The target is the BolA protein from Rhodospirillales.

Target sequence: MDYRTRIEDKLTRHLEPVRLRIKDVSHRHAGHADRRVSDAPEGGETHFSVEVVSARFDGMARLARHRLVNELLADELKERVHALQLRTLTPAEDAAAADSPRRR

Starting nanobody (VHH), numbered sequentially along the chain: EVQLLESGGGEVQPGGSLRLSCAASGFTIGSNRMSWYRQAPGKQREWVSVIRKDGSTDYAESVKGRFTISRDNAKNTLYLQMSSLRAEDTAVYYCTSRQTDPEDPYTRYLYWGQGTLVTVKP

Modelled complex:
């Protein structure tokens, strides 16, 4: 099971996100950022952009939400995933952003 | 339109068995990650089991060895066979499906059925 699927599975199971966006963004950090494994094929899955919309974040400060996600994904972060770009929202926060038709 | 309809809940004695069904429409159940969740009165909803696209399964520790998730792709139906039921299994059970946004292949939505009540009584 690839790392994207592992991340999606863990976040879905534990956070029940109404919306979950996961994108492998390793190509933006391609080069020798993971030189310690230079003998391995370049296969991505080292950097992910993750947006999670979950009611389980209600009442939690942003730092606590990020800590929870990192704890849930501790195995993946130890094995191959070097970085997560996280956006963590409650459904209310997500809806409020969608209900703001004037921006700029 | 994605629809999930649970059935098969009811009252049962401790040690008894029930089979829950979830009829799916608007998508092919065998091509998607399908899960069961449950929510006991006054508690947070918790994950129970998953069957993945490739047929692999997993279970919450509290139900391992007692519950079996399965699907019938021809009937487009997900099942949860529950045995050795205990009072703590009393909950509303929800069927879920993870669906890809048709306009963004990186975004998934989690869809829920309305739930079916399971009550384990002495």

All structures and binding outcomes here are predictions, and none has been checked by experiment.

Step 1 combines p.Asp104Gln and p.Pro105Gln in the binder's CDR3. Asp104 forms a salt bridge with target Arg21, while Pro105 has no lasting contact. Predicted binding is far weaker, so the starting design remains the current lead. The variant cannot be placed reliably on the target, perhaps through loss of the charge pair, a looser loop, or both.

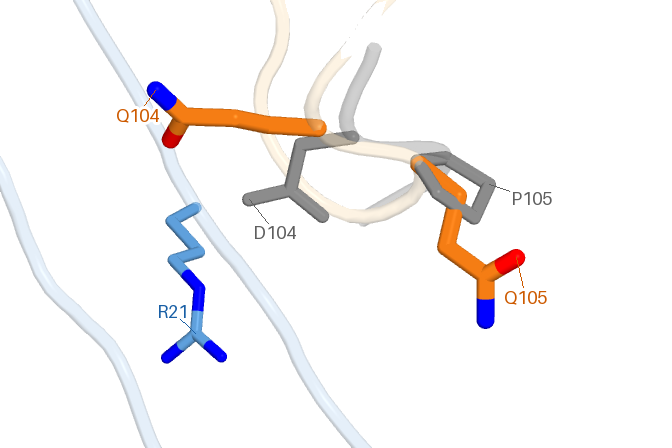
The p.Asp104Gln and p.Pro105Gln sites near target Arg21, with old side chains gray, new ones orange and target residues blue. Each close-up shows one of several predicted models, with close polar atoms joined by dashes; the description keeps to bonds found in a majority of the models.

Step 2 pairs p.Arg52Trp in CDR2 with p.Tyr106Phe in CDR3. Arg52 touches target Met1 and forms a salt bridge with Asp9. Tyr106 lies against target Arg21 and Lys23 and shares a backbone hydrogen bond with Ile22. Computed binding goes down sharply. No dependable complex emerges, and this pair alone cannot show which mutation is responsible.

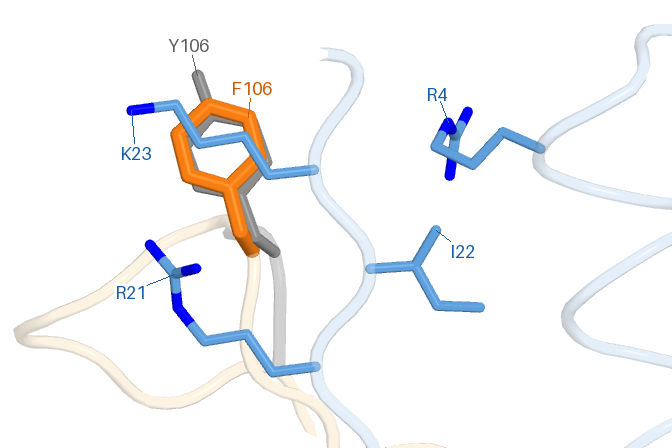
The p.Tyr106Phe site with target Arg4, Arg21, Ile22 and Lys23.

Step 3 makes p.Asp104Gln alone, replacing the partner of target Arg21. The variant is expected to be a much weaker binder. It has no settled binding mode even with Pro105 intact, which suggests that a neutral amide cannot stand in for the carboxylate.

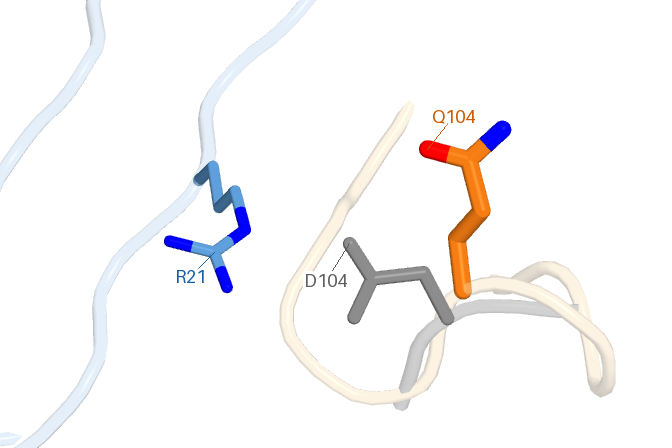
The p.Asp104Gln site beside target Arg21.

Step 4 applies p.Asp104Ser and p.Tyr106Glu, changing both the acid and the ring that meet target Arg21. The pair is computed to be highly unfavorable. The new contacts are too uncertain to describe, but an acid at 106 apparently does not make up for what is removed.

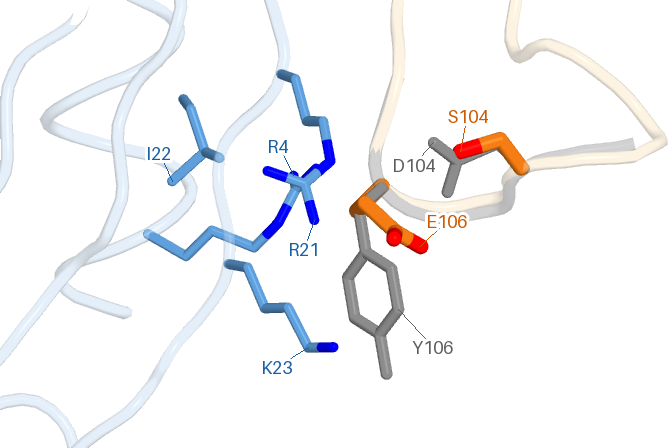
The p.Asp104Ser and p.Tyr106Glu sites with target Arg4, Arg21, Ile22 and Lys23.

Step 5 isolates p.Tyr106Phe, taking the hydroxyl off the ring that rests on target Arg21 and Lys23. Predicted binding is weaker. Phe106 keeps that packing and the backbone bond to target Ile22, so the contacts do not explain the loss. The milder drop than in step 2 implies that Trp52 adds to the damage there.

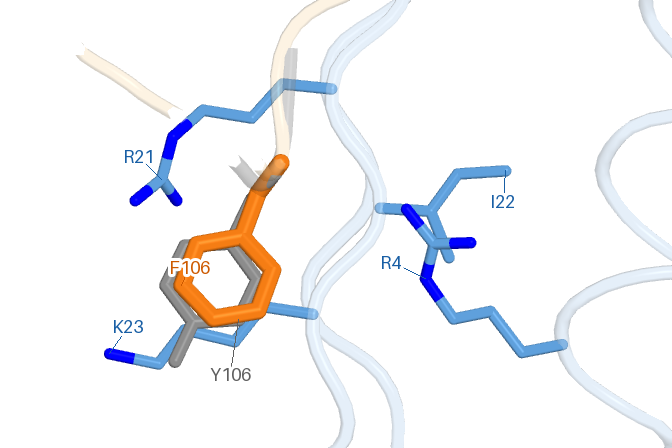
The p.Tyr106Phe site among target Arg4, Arg21, Ile22 and Lys23.

Step 6 introduces p.Asp104Glu and p.Tyr106Asp at the same two neighbors of target Arg21. Computed binding goes down steeply. No reliable arrangement is found, although position 104 keeps its charge. The longer acid may fit poorly, or the missing ring may dominate.

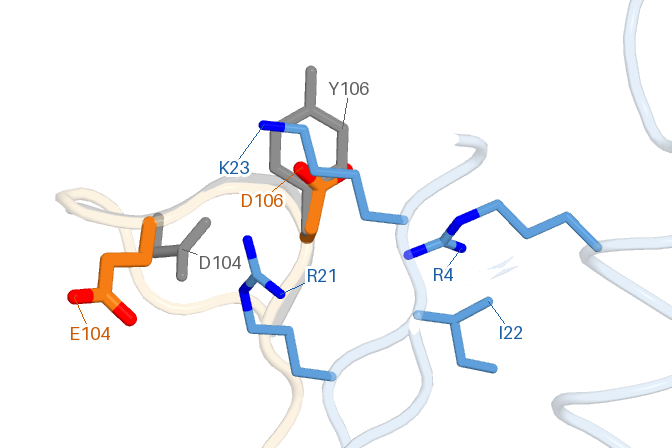
The p.Asp104Glu and p.Tyr106Asp sites with target Arg4, Arg21, Ile22 and Lys23.

Step 7 is p.Thr107Trp, at a CDR3 residue that leans on target Arg19. This is expected to be a far weaker binder, and the starting design is still the current lead. The variant finds no clear placement, possibly because the indole is too bulky here.

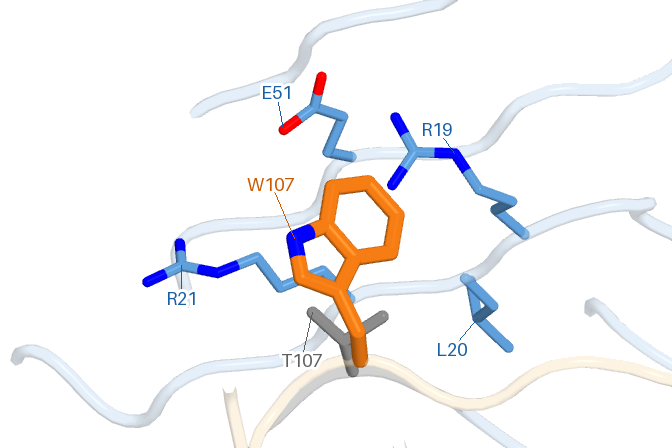
The p.Thr107Trp site with target Arg19, Leu20, Arg21 and Glu51.

Step 8 joins p.Ile29Val in CDR1 with p.Arg52Tyr. Ile29 has no regular target contact, whereas Arg52 meets target Met1 and Asp9. Predicted binding is stronger, and the variant becomes the current lead. Tyr52 packs against target Asp9 and hydrogen-bonds to both Asp9 and Arg13, while Val29 stays out of contact. A neutral hydroxyl may suit this mixed-charge helix surface, though neither mutation is tested alone. Binder Arg33 also ends up near the like-charged target Arg13.

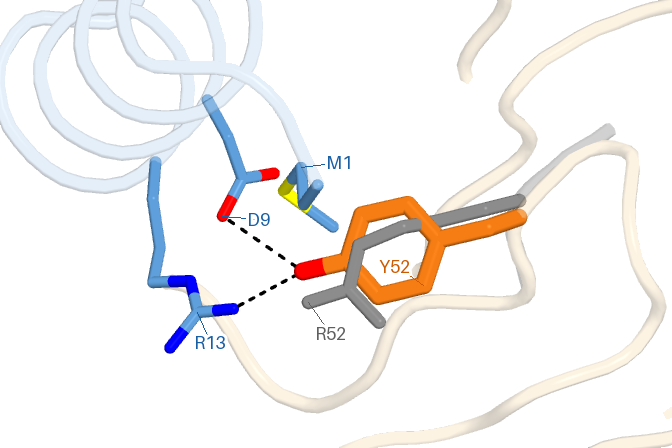
The p.Arg52Tyr site with target Met1, Asp9 and Arg13.

Step 9 tries p.Asp104Glu with p.Leu110Val. Asp104 pairs with target Arg21, and Leu110 of CDR3 rests on target Thr12 and Glu16, with a backbone bond to Val18. The combination is computed to be very unfavorable. It yields no trustworthy complex. Both mutations preserve chemical character, so side-chain length or shape probably matters at one or both sites.

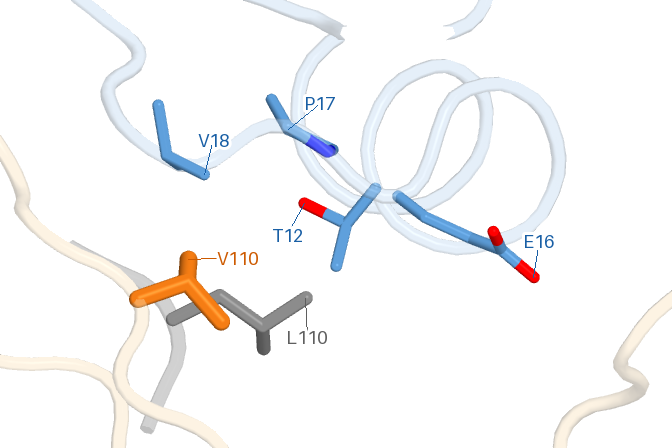
The p.Leu110Val site with target Thr12, Glu16, Pro17 and Val18.

Step 10 combines p.Asp104Leu, again opposite target Arg21, with p.Arg108Tyr. Arg108 sits near target Arg4, forms a salt bridge with Glu8 and bonds backbone to backbone with Leu20. Predicted binding is much weaker. The binding geometry becomes uncertain, plausibly because losing both charge pairs outweighs any relief of repulsion from target Arg4.

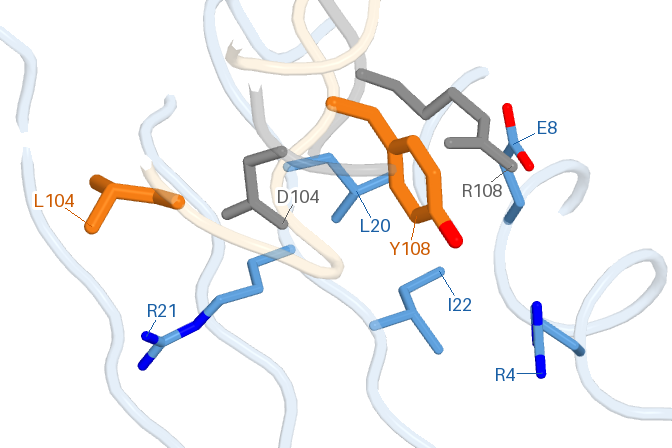
The p.Asp104Leu and p.Arg108Tyr sites with target Arg4, Glu8, Leu20, Arg21 and Ile22.

Step 11 makes p.Tyr106Phe and p.Thr107Ile, where the binder lies along target strand residues Arg19, Arg21 and Lys23. Computed binding goes down. Phe106 retains its contacts, and Ile107 reaches target Arg21 as well as Arg19. The contacts offer no explanation, but the result resembles that of p.Tyr106Phe alone.

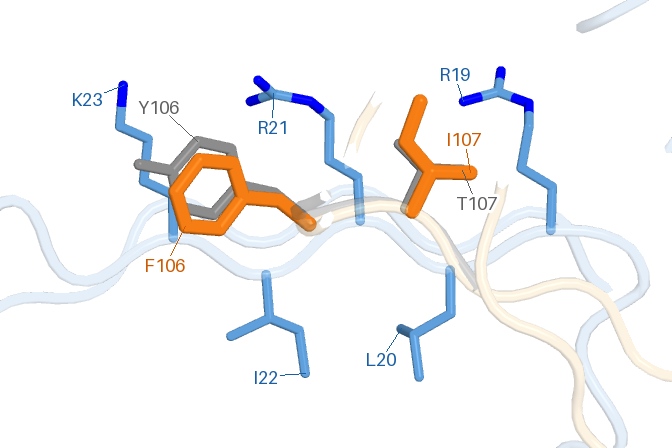
The p.Tyr106Phe and p.Thr107Ile sites along target Arg19 to Lys23.

Step 12 brings in p.Thr107Lys and p.Leu110Tyr. Thr107 touches target Arg19, and Leu110 touches target Thr12 and Glu16. The result is expected to be a much weaker binder. Lys107 lies against target Arg19 and Arg21, where repulsion is likely. Tyr110 hydrogen-bonds to target Glu8 and contacts Thr12, Pro17 and Leu20, while binder Arg108 loses its packing against Glu8. Either the added charge or this rearrangement could be the cause.

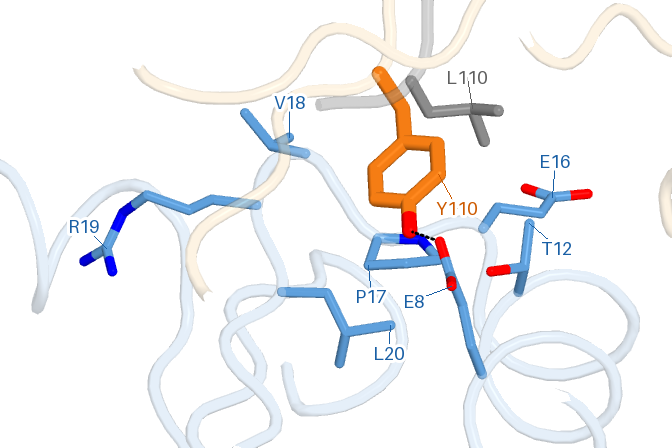
The p.Leu110Tyr site with target Glu8, Thr12 and Glu16 to Leu20.

Step 13 pairs p.Tyr106Val with p.Leu110Asp, replacing the ring on target Arg21 and Lys23 and the leucine on target Thr12 and Glu16. Computed binding goes down heavily. There is no credible docked structure, perhaps because packing is stripped from both ends of the CDR3 segment that follows the target strand.

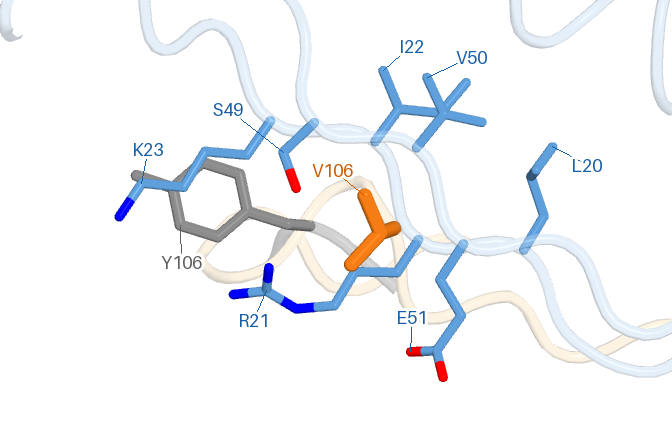
The p.Tyr106Val site, overlaid on the earlier design's pose, with target Leu20 to Lys23 and Ser49 to Glu51.

Step 14 is p.Gln99Ile, at a CDR3 position with no persistent target contact. The mutation is computed to be favorable and joins the current lead. Ile99 makes no lasting contact either. Among several shifts elsewhere, binder Arg98 trades its salt bridge with target Glu8 for a hydrogen bond to the Pro17 backbone. These shifts do not clearly explain the gain, which may come from an effect on loop shape.

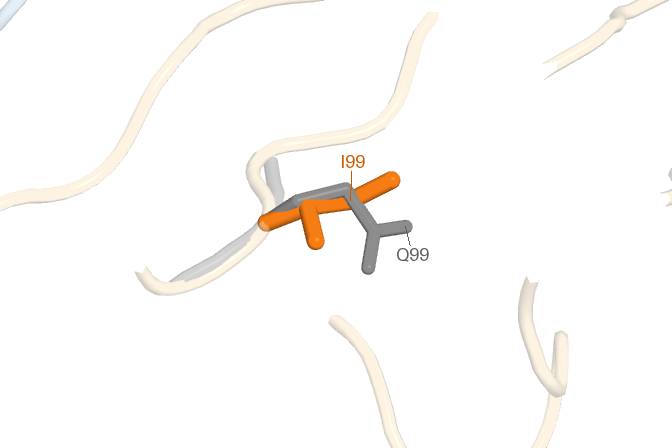
The p.Gln99Ile site, with no target residue near enough to draw.

Step 15 applies p.Arg33Thr in CDR1 and p.Lys53Pro in CDR2. Arg33 touches target Thr12 and forms a salt bridge with Asp9, but lies close to Arg13. Lys53 has no stable contact. Computed binding goes up, and both mutations enter the current lead. Neither new residue engages the target, but binder Arg98 regains its bridge to target Glu8 and packs against Asp9. Less crowding of positive charge may help, as may a stiffer CDR2, and the two effects cannot be separated.

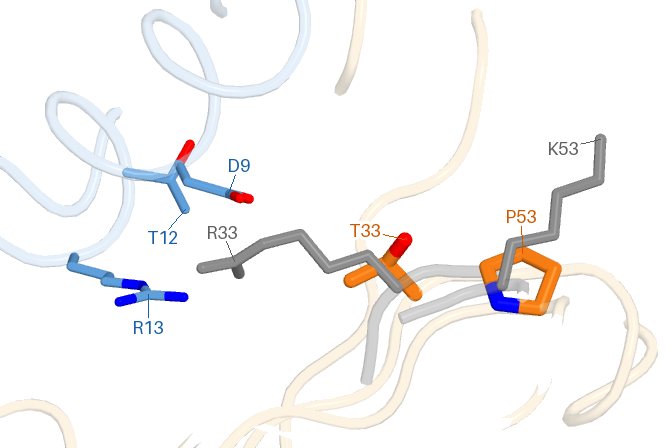
The p.Arg33Thr and p.Lys53Pro sites with target Asp9, Thr12 and Arg13.

Step 16 makes p.Tyr106Thr and p.Tyr109Asp. The first ring covers target Arg21 and Lys23, and the second covers target Arg19. Predicted binding is far weaker. Thr106 keeps target Ile22 and Lys23 and gains a backbone hydrogen bond to Arg4, but loses Arg21. Asp109 only grazes the strand. Rings probably suit these long basic side chains because they offer a broad surface to lie on.

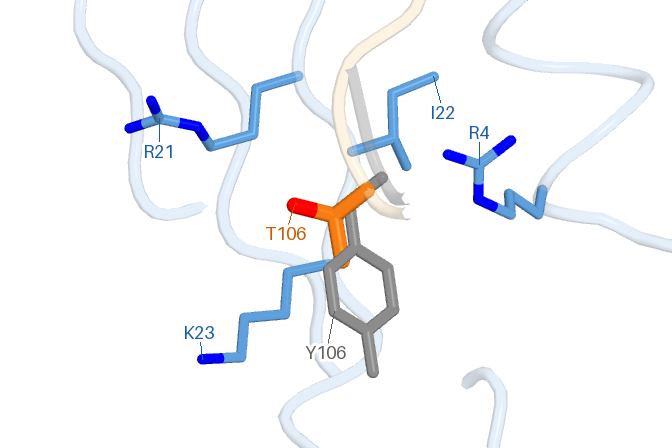
The p.Tyr106Thr site with target Arg4, Arg21, Ile22 and Lys23.

Step 17 combines the reversion p.Tyr52Arg with p.Thr100Arg. Tyr52 touches target Met1 and hydrogen-bonds to Asp9 and Arg13, while Thr100 has no regular contact. Predicted binding is about the same, so the current lead is kept. Arg52 touches target Met1 and restores the Asp9 salt bridge, perhaps offset by its closeness to Arg13. Arg100 stays off the target. Unless Arg100 masks a difference, either residue serves at 52 in this background.

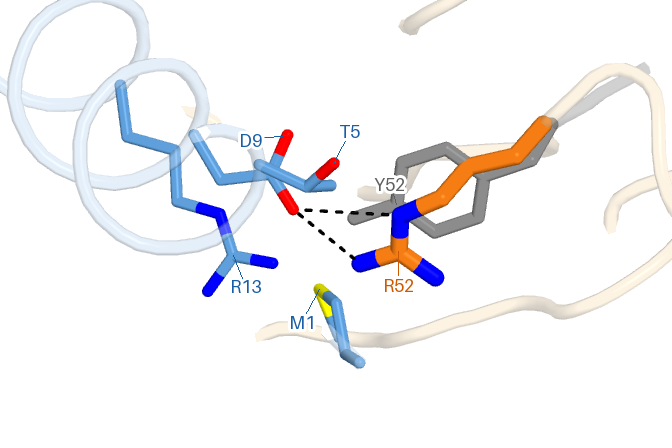
The p.Tyr52Arg site with target Met1, Thr5, Asp9 and Arg13.

Step 18 tries p.Asp58Trp and p.Leu110Ser. Asp58 in CDR2 forms a salt bridge with target Arg13, and Leu110 now sits against target Thr12, Glu16 and Pro17. The variant is expected to be a weaker binder. Trp58 touches target Met1 instead, and Ser110 keeps the Val18 backbone bond but exchanges its packing for a hydrogen bond to the target Pro17 backbone. Framework contacts with target Arg13 and Arg56 also drop away. The lost bridge and the lost packing could each contribute.

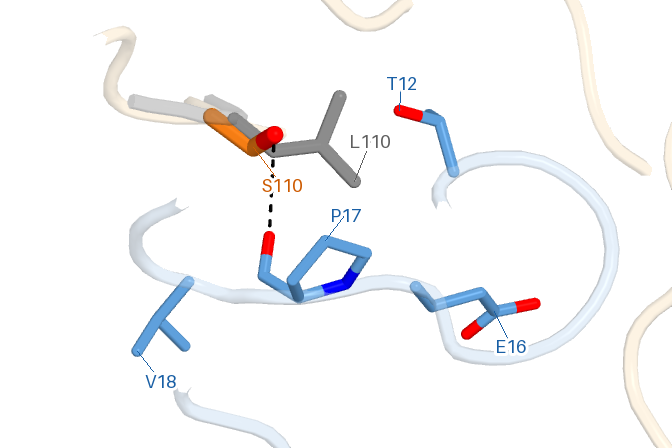
The p.Leu110Ser site with target Thr12, Glu16, Pro17 and Val18.

Step 19 makes p.Leu110Asp alone, at the same patch of target Thr12, Glu16 and Pro17. It is computed to be strongly unfavorable. Asp110 retains only the backbone bond to target Val18. The likely cost is the lost nonpolar packing, possibly worsened by placing an acid near target Glu16.

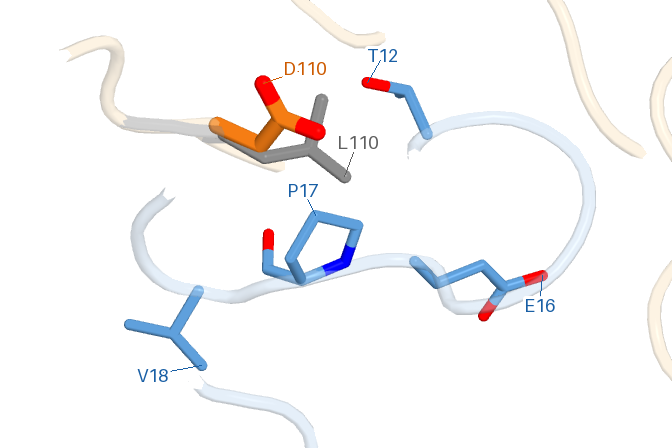
The p.Leu110Asp site with target Thr12, Glu16, Pro17 and Val18.

The best design overall is the lead from step 15, carrying p.Ile29Val, p.Arg33Thr, p.Arg52Tyr, p.Lys53Pro and p.Gln99Ile. Its interface is modelled with confidence, and it is expected to be a far stronger binder than the starting design.

Final sequence: EVQLLESGGGEVQPGGSLRLSCAASGFTVGSNTMSWYRQAPGKQREWVSVIYPDGSTDYAESVKGRFTISRDNAKNTLYLQMSSLRAEDTAVYYCTSRITDPEDPYTRYLYWGQGTLVTVKP

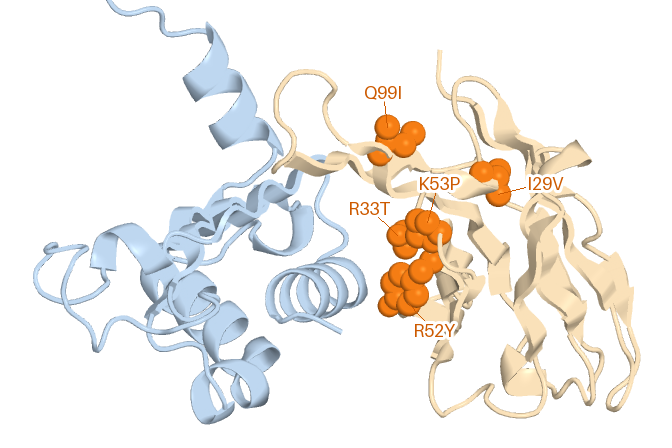
The final complex, with the target pale blue, the binder pale orange and side chains that differ from the start as orange spheres.

Against this target, the predictions favor a CDR3 that runs along the strand, with binder positions 106, 108 and 110 bonded through the backbone to target Ile22, Leu20 and Val18. Single mutations support Asp104 opposite target Arg21, tyrosine over phenylalanine at 106, compact threonine over tryptophan at 107, and nonpolar leucine at 110. The best design also keeps Tyr109 on target Arg19, and Arg98 and Arg108 facing the helix acids, though none of these is tested alone.

Toward target Asp9 and Arg13, the favored designs present tyrosine or arginine at 52 and an acid at 58. Binder framework residues Tyr37, Gln44, Arg45, Trp47 and Trp112, which are never varied, cover target Thr12, Arg13, Glu16 and Arg56. Away from direct contact, the predictions prefer Ile99 and the pair Thr33 and Pro53. They argue against removing the charge at 104 or putting an acid at 110, and against combinations that shrink the CDR3 tyrosines, put tryptophan at 52 or add positive charge beside target Arg19.